The starting design is a 91-residue helical minibinder that lies against rubrerythrin from Eubacteriales, mainly through its third helix.

Target sequence: MELLDLALSMENDLEAFYRKQAELNEGNSLQKVFLILAGEEENHAAILRSYKKDIVLPFKDSNILTNVKSIFKEMTDFKMEIKHIPNQLDIYRMALEKEEESVKFYQDLLDKASEEQSKKVFGYLIKQEDTHCIILEELVKMTSRPEEWVESAEFGLREEY

Starting design: ESLEEILARELKAARASLARIGERYKDLPALDAALEEELRTEDASRRRELKAEYADDPAGRRRIDNWYYFVEGLVAYVRMDARFGAAKRAR

Co-folded model of the target and the binder:
Amino acid sequence: MELLDLALSMENDLEAFYRKQAELNEGNSLQKVFLILAGEEENHAAILRSYKKDIVLPFKDSNILTNVKSIFKEMTDFKMEIKHIPNQLDIYRMALEKEEESVKFYQDLLDKASEEQSKKVFGYLIKQEDTHCIILEELVKMTSRPEEWVESAEFGLREEY
Amino acid sequence: ESLEEILARELKAARASLARIGERYKDLPALDAALEEELRTEDASRRRELKAEYADDPAGRRRIDNWYYFVEGLVAYVRMDARFGAAKRAR
């Protein structure tokens, strides 16, 4: 299977994954976050399809990080919003892992690229996937925040683990 | 036994099954077929069985559906992992 066909399949898989997470979060603030991510992966697939055909598509300039940070800031109780959705930490970690692998994949393609168009395409995709990593890292942090690390005497000194 | 305990056990079983599929099938089309079969037959059947036991519990039925959607996410993860592995080998 060609590398670009694999890349296209990976972007399609991520889009489908995020759309399912949006369905799971219907009625809470994360639905918008996952729809934003899904739309970005859809755009990546479009860019890759055009690249395969030697067609230049304009790169969309996106403020998704600002938009997503605003969504997170306006959430009044993150844990309440996701309390009925199982295993969300695992979901965010799995997505983050794949986005990190996407960055490495496109970085390798960028490093081997000799044409300016190729460098622009892969550089753009790297920047996009790095932004997705930042978003997912925040979700992991928000989900995994320990509520009980408030006293140093208990921190690290609980011998009866 | 609570529904949460049942779903946790079912999730563990689903993870184990998907891990075996990922180890057994190295050909990407064969892997995709095996994952789809597992999800649309085995996992869907289990979803249906559990929902029958919770016929009069709408909240419980929604939690069972959410379990199935999470397993669907695991299928996507296994598929993506195999694709990244293939891409790394091709590089």

Along that helix, binder Phe70, Leu74, Tyr77, Met80 and Phe84 rest on a largely helical surface that includes target Leu14, Ile91, Met94 and Lys98. Binder Arg15, Glu72, Asp81, Arg83 and Arg91 add salt bridges.

All structures and effects here come from computational prediction, and real binding may differ. Each design mutates the template, the best binder so far. Mutations lie in helix 3 unless stated otherwise.

## Design 1

Problem: What does F70I + A87E do to the starting design?

Solution: It ranks far lower, with no reliable bound pose. In the template, binder Phe70 covers target Asn87, Asp90 and Ile91, and binder Ala87 touches target Phe105. Losing a ring or placing a charge beside Phe105 could each be responsible.

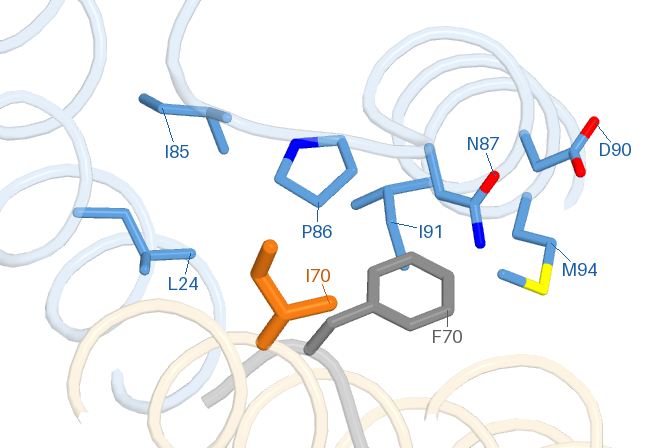
F70I near target Asn87, Asp90 and Ile91, with the old side chain gray, the new one orange and target residues blue. The close-ups each come from a single predicted structure, whose polar contacts are dashed; a bond that most other predictions lack is treated as absent in the text.

## Design 2

Problem: How does Y77V + R83L fare?

Solution: The modelled interface deteriorates sharply. Binder Tyr77 packs against target Met94, Glu97 and Lys98 and hydrogen-bonds to Glu97, whereas valine reaches only Met94. Binder Leu83 adds packing on target Met10 but cannot keep arginine's salt bridge to target Asp13, which binder Arg79 takes over.

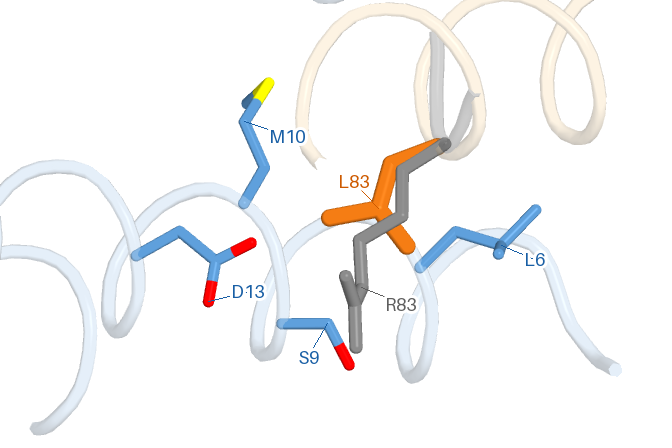
R83L beside target Ser9, Met10 and Asp13.

## Design 3

Problem: What follows from Y77W + R79L?

Solution: The pair is predicted to be very damaging, and no dependable pose emerges. Tryptophan is bulkier than tyrosine and lacks the hydroxyl suited to target Glu97. Leucine removes the positive charge that binder Arg79 holds beside target Asp13. Either may matter.

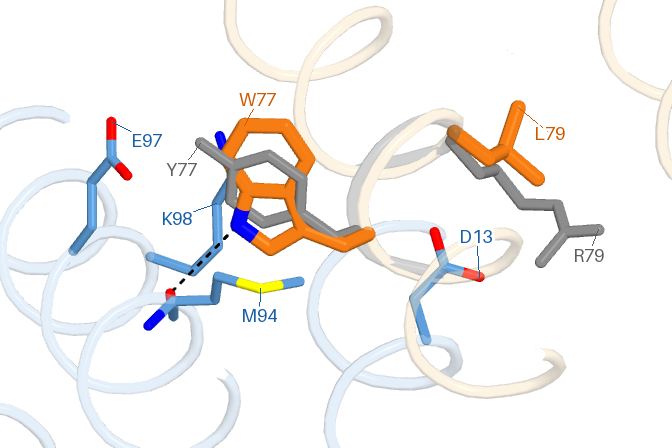
Y77W + R79L with target Asp13, Met94, Glu97 and Lys98.

## Design 4

Problem: What happens with M80H + R91Y, the latter in the binder's terminal loop?

Solution: The design ranks much lower, and its placement is uncertain. Binder Met80 fits among target Asp13, Leu14 and Lys98, where a rigid, polar ring may sit poorly. Tyrosine also gives up binder Arg91's salt bridge to target Asp108.

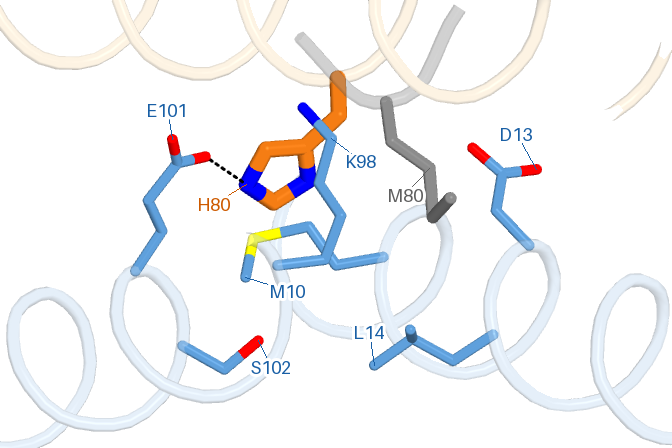
M80H among target Asp13, Leu14 and Lys98.

## Design 5

Problem: And if R91Y is paired with R83N?

Solution: This is predicted to diminish binding. Binder Asn83 hydrogen-bonds to target Ser9 and Asp13, and binder Tyr91 to target Lys112 and the Asp108 backbone, but these apparently do not repay the arginines' lost salt bridges. Since R91Y permits a pose here, M80H is the likelier culprit in design 4.

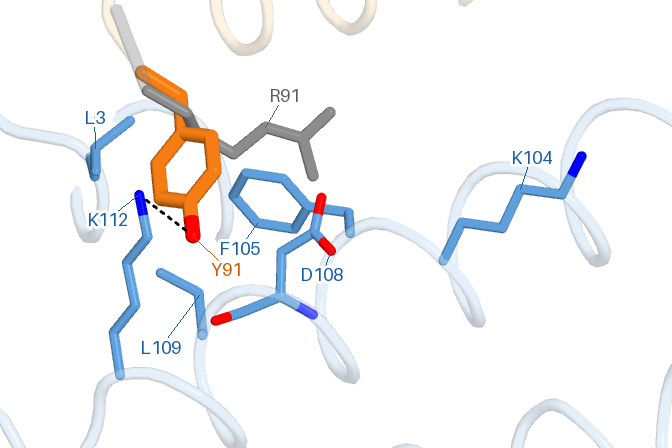
R91Y near target Leu3, Asp108 and Lys112.

## Design 6

Problem: How does E72Q + A87Y compare with the template?

Solution: The modelled interface improves, and this becomes the template. Binder Ala87 touches only target Phe105, while tyrosine also reaches target Leu3 and Leu6 and hydrogen-bonds to Asp108. Binder Gln72 stays against target Lys20 without glutamate's salt bridge. Binder Arg83 now bonds to target Ser9, leaving the Asp13 salt bridge to binder Arg79. Filling the hydrophobic patch plausibly drives the gain, though neither mutation is tested alone.

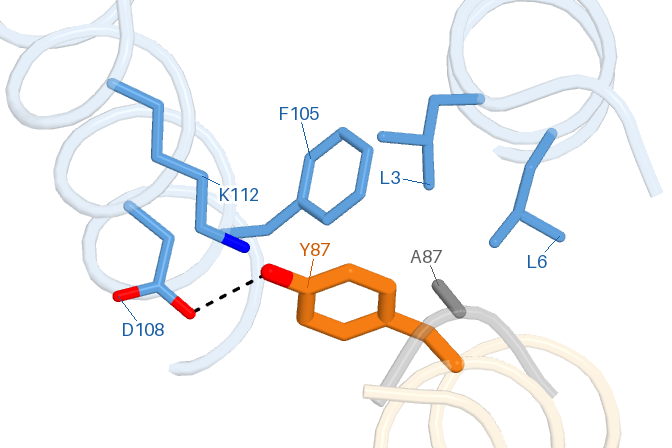
A87Y with target Leu3, Leu6, Phe105 and Asp108.

## Design 7

Problem: What is the effect of R15Y, in helix 1, together with A76V?

Solution: The design ranks lower. Binder Arg15's salt bridge to target Asp90 becomes a hydrogen bond from tyrosine. Binder Val76 keeps alanine's contact with target Phe17 and adds Asp13, while binder Lys88 loses its salt bridge to target Glu101. Weaker charge pairing may outweigh the extra packing.

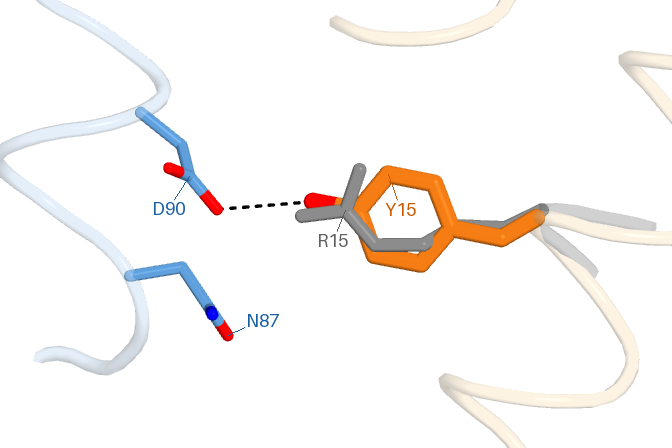
R15Y beside target Asn87 and Asp90.

## Design 8

Problem: How does the interface respond to L74Q + F84R?

Solution: The pair is predicted to be severely damaging, leaving no trustworthy pose. Binder Leu74 rests on target Met94, and binder Phe84 nestles among target Met10, Lys98, Glu101, Ser102 and Phe105. Both replacements put polar groups where hydrophobic packing is probably needed.

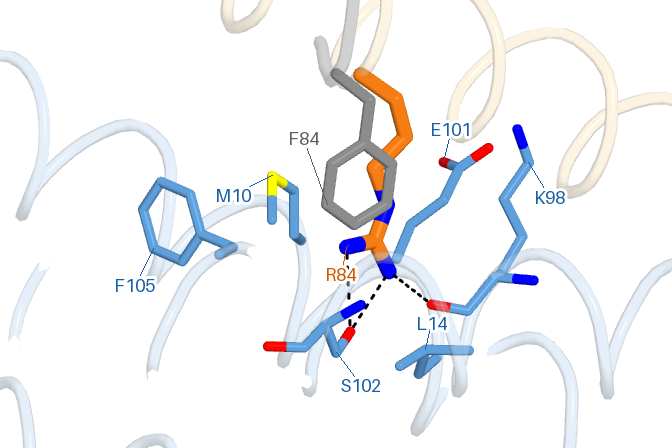
F84R among target Met10, Lys98, Glu101, Ser102 and Phe105.

## Design 9

Problem: Where does F70S + Y87I rank?

Solution: It falls far below the template. Binder Phe70's packing on target Asn87 and Ile91 gives way to a serine that only grazes target Leu24, Pro86 and Gln88. Binder Ile87 keeps the hydrophobic contacts and adds target Met10, but cannot hydrogen-bond to Asp108. Both losses may contribute.

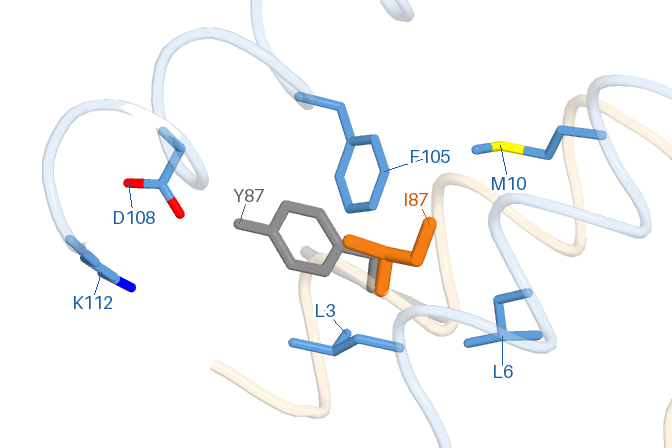
Y87I with target Leu3, Leu6, Met10, Phe105 and Asp108.

## Design 10

Problem: What does A76I + M80K bring?

Solution: The modelled interface deteriorates badly, and the binder finds no convincing position. Isoleucine may crowd target Phe17, where alanine fits. Lysine at binder position 80 could pair with target Asp13, but would also bring its charge near target Leu14 and Lys98.

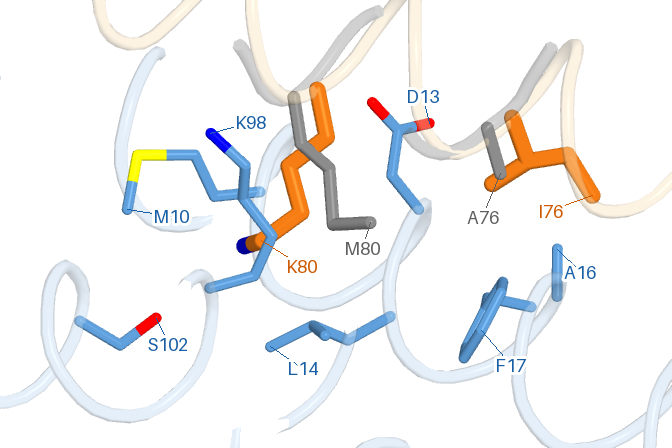
A76I + M80K near target Asp13, Leu14, Phe17 and Lys98.

## Design 11

Problem: What comes of Q72D + Y77N?

Solution: The design ranks far lower. Binder Asp72 forms a salt bridge to target Lys20, which glutamine only packs against. Binder Asn77 touches target Met94 and hydrogen-bonds to Lys98, but loses tyrosine's broader packing and its bond to Glu97. As in design 2, the missing tyrosine is a likely cost.

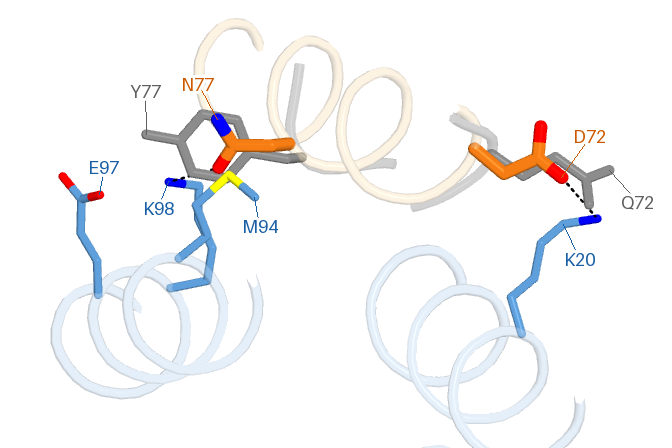
Q72D + Y77N with target Lys20, Met94, Glu97 and Lys98.

## Design 12

Problem: How does A76M + R79Q perform?

Solution: It is predicted to diminish binding greatly. Binder Met76 extends from target Phe17 to Ala16 and Lys20, but binder Gln79 makes no lasting target contact. Binder Arg83 takes over Arg79's salt bridge to target Asp13 and releases Ser9. The added packing apparently fails to compensate, or is itself too bulky.

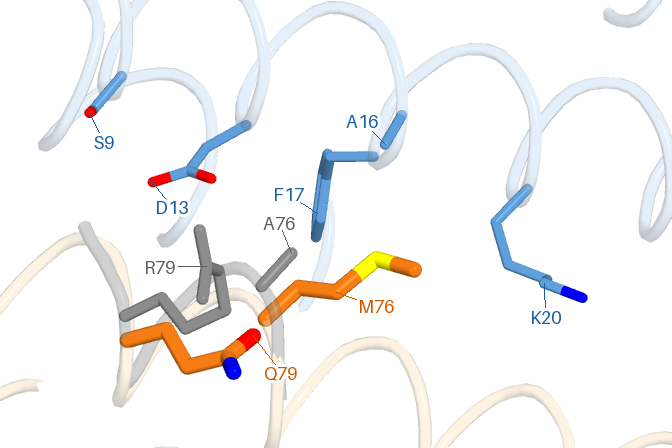
A76M + R79Q near target Asp13, Ala16, Phe17 and Lys20.

## Design 13

Problem: What about R79K + Y87K?

Solution: The design drops far down the ranking, without a credible pose. Lysine at binder position 79 keeps a charge suited to target Asp13. At position 87 it replaces a ring lying on target Leu3, Leu6 and Phe105, which looks the more disruptive change.

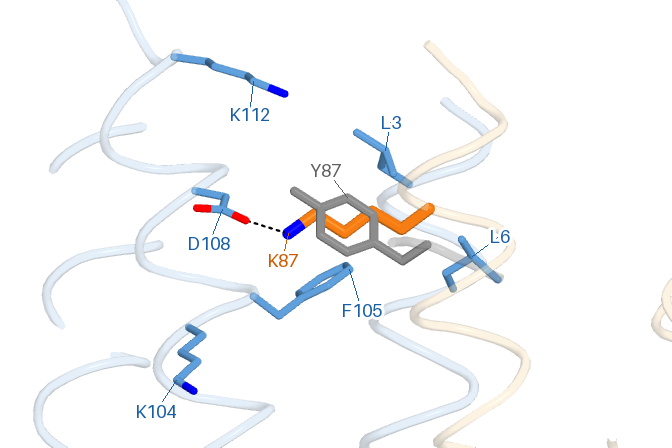
Y87K near target Leu3, Leu6, Phe105 and Asp108.

## Design 14

Problem: What results from M80I + Y87F?

Solution: The modelled interface deteriorates markedly. Binder Ile80 touches the same residues as methionine, so contacts reveal no cost there, although branching may alter the fit. Binder Phe87 loses target Leu6 and the hydrogen bond to Asp108, again suggesting that tyrosine's hydroxyl matters.

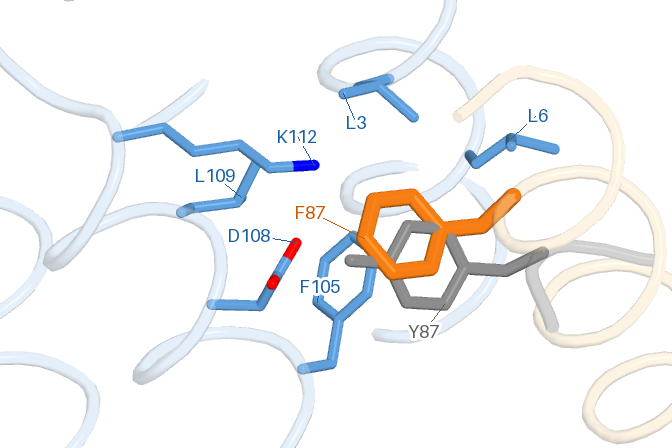
Y87F with target Leu3, Leu6, Phe105 and Asp108.

## Design 15

Problem: What does R63Q + F70Q do?

Solution: It is predicted to boost binding greatly and becomes the template. Binder position 63 has no lasting target contact before or after, so contacts do not explain any part it plays. Binder Gln70 trades phenylalanine's packing on target Asn87 and Ile91 for contact with Leu24 and a hydrogen bond to the Pro86 backbone, while binder Leu11 now meets target Asn87. Glutamine seems to suit this loop because it combines reach with a hydrogen-bond donor, which neither isoleucine nor serine does.

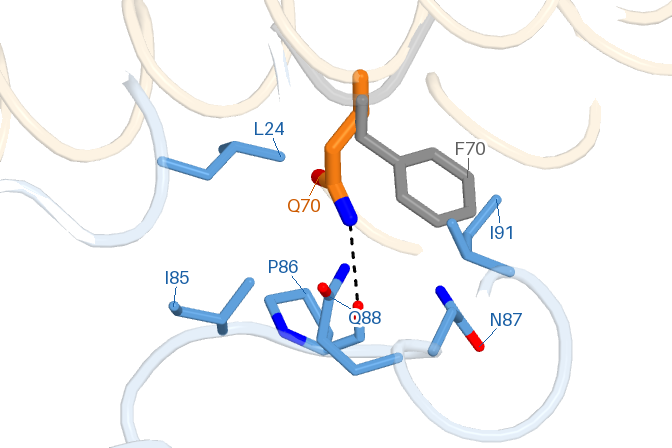
F70Q with target Leu24, Pro86, Asn87 and Ile91.

## What the predictions favor

The best design is design 15, carrying R63Q + F70Q + E72Q + A87Y. It ranks far above the start, with a confidently predicted interface.

Final design: ESLEEILARELKAARASLARIGERYKDLPALDAALEEELRTEDASRRRELKAEYADDPAGRRQIDNWYYQVQGLVAYVRMDARFGAYKRAR

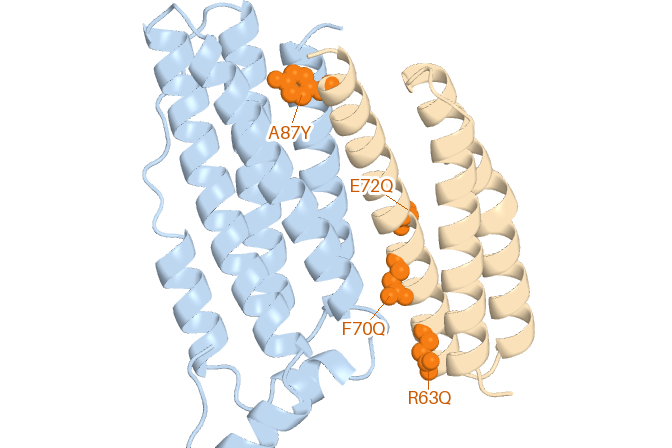
The final complex, with the target pale blue, the binder pale orange and side chains that differ from the start as orange spheres.

Because mutations come in pairs, individual preferences remain inferences. The predictions favor a hydrophobic core along helix 3: binder Leu74 on target Met94, flexible Met80 on target Leu14, and Phe84 between target Met10 and Phe105, with a small Ala76 against target Phe17. Tyrosines at binder positions 77 and 87 combine packing with hydrogen bonds to target Glu97 and Asp108.

Around this core, they favor glutamine at binder position 70 for the target's Pro86 backbone, and arginines at 79, 83 and 91 for target Asp13, Ser9 and Asp108. Binder Gln72 appears sufficient beside target Lys20, and binder Arg15 is best retained.

The changes to avoid are charges at binder positions 80, 84 and 87, extra bulk at 76, replacement of either tyrosine, and exchanging the flanking arginines for neutral side chains.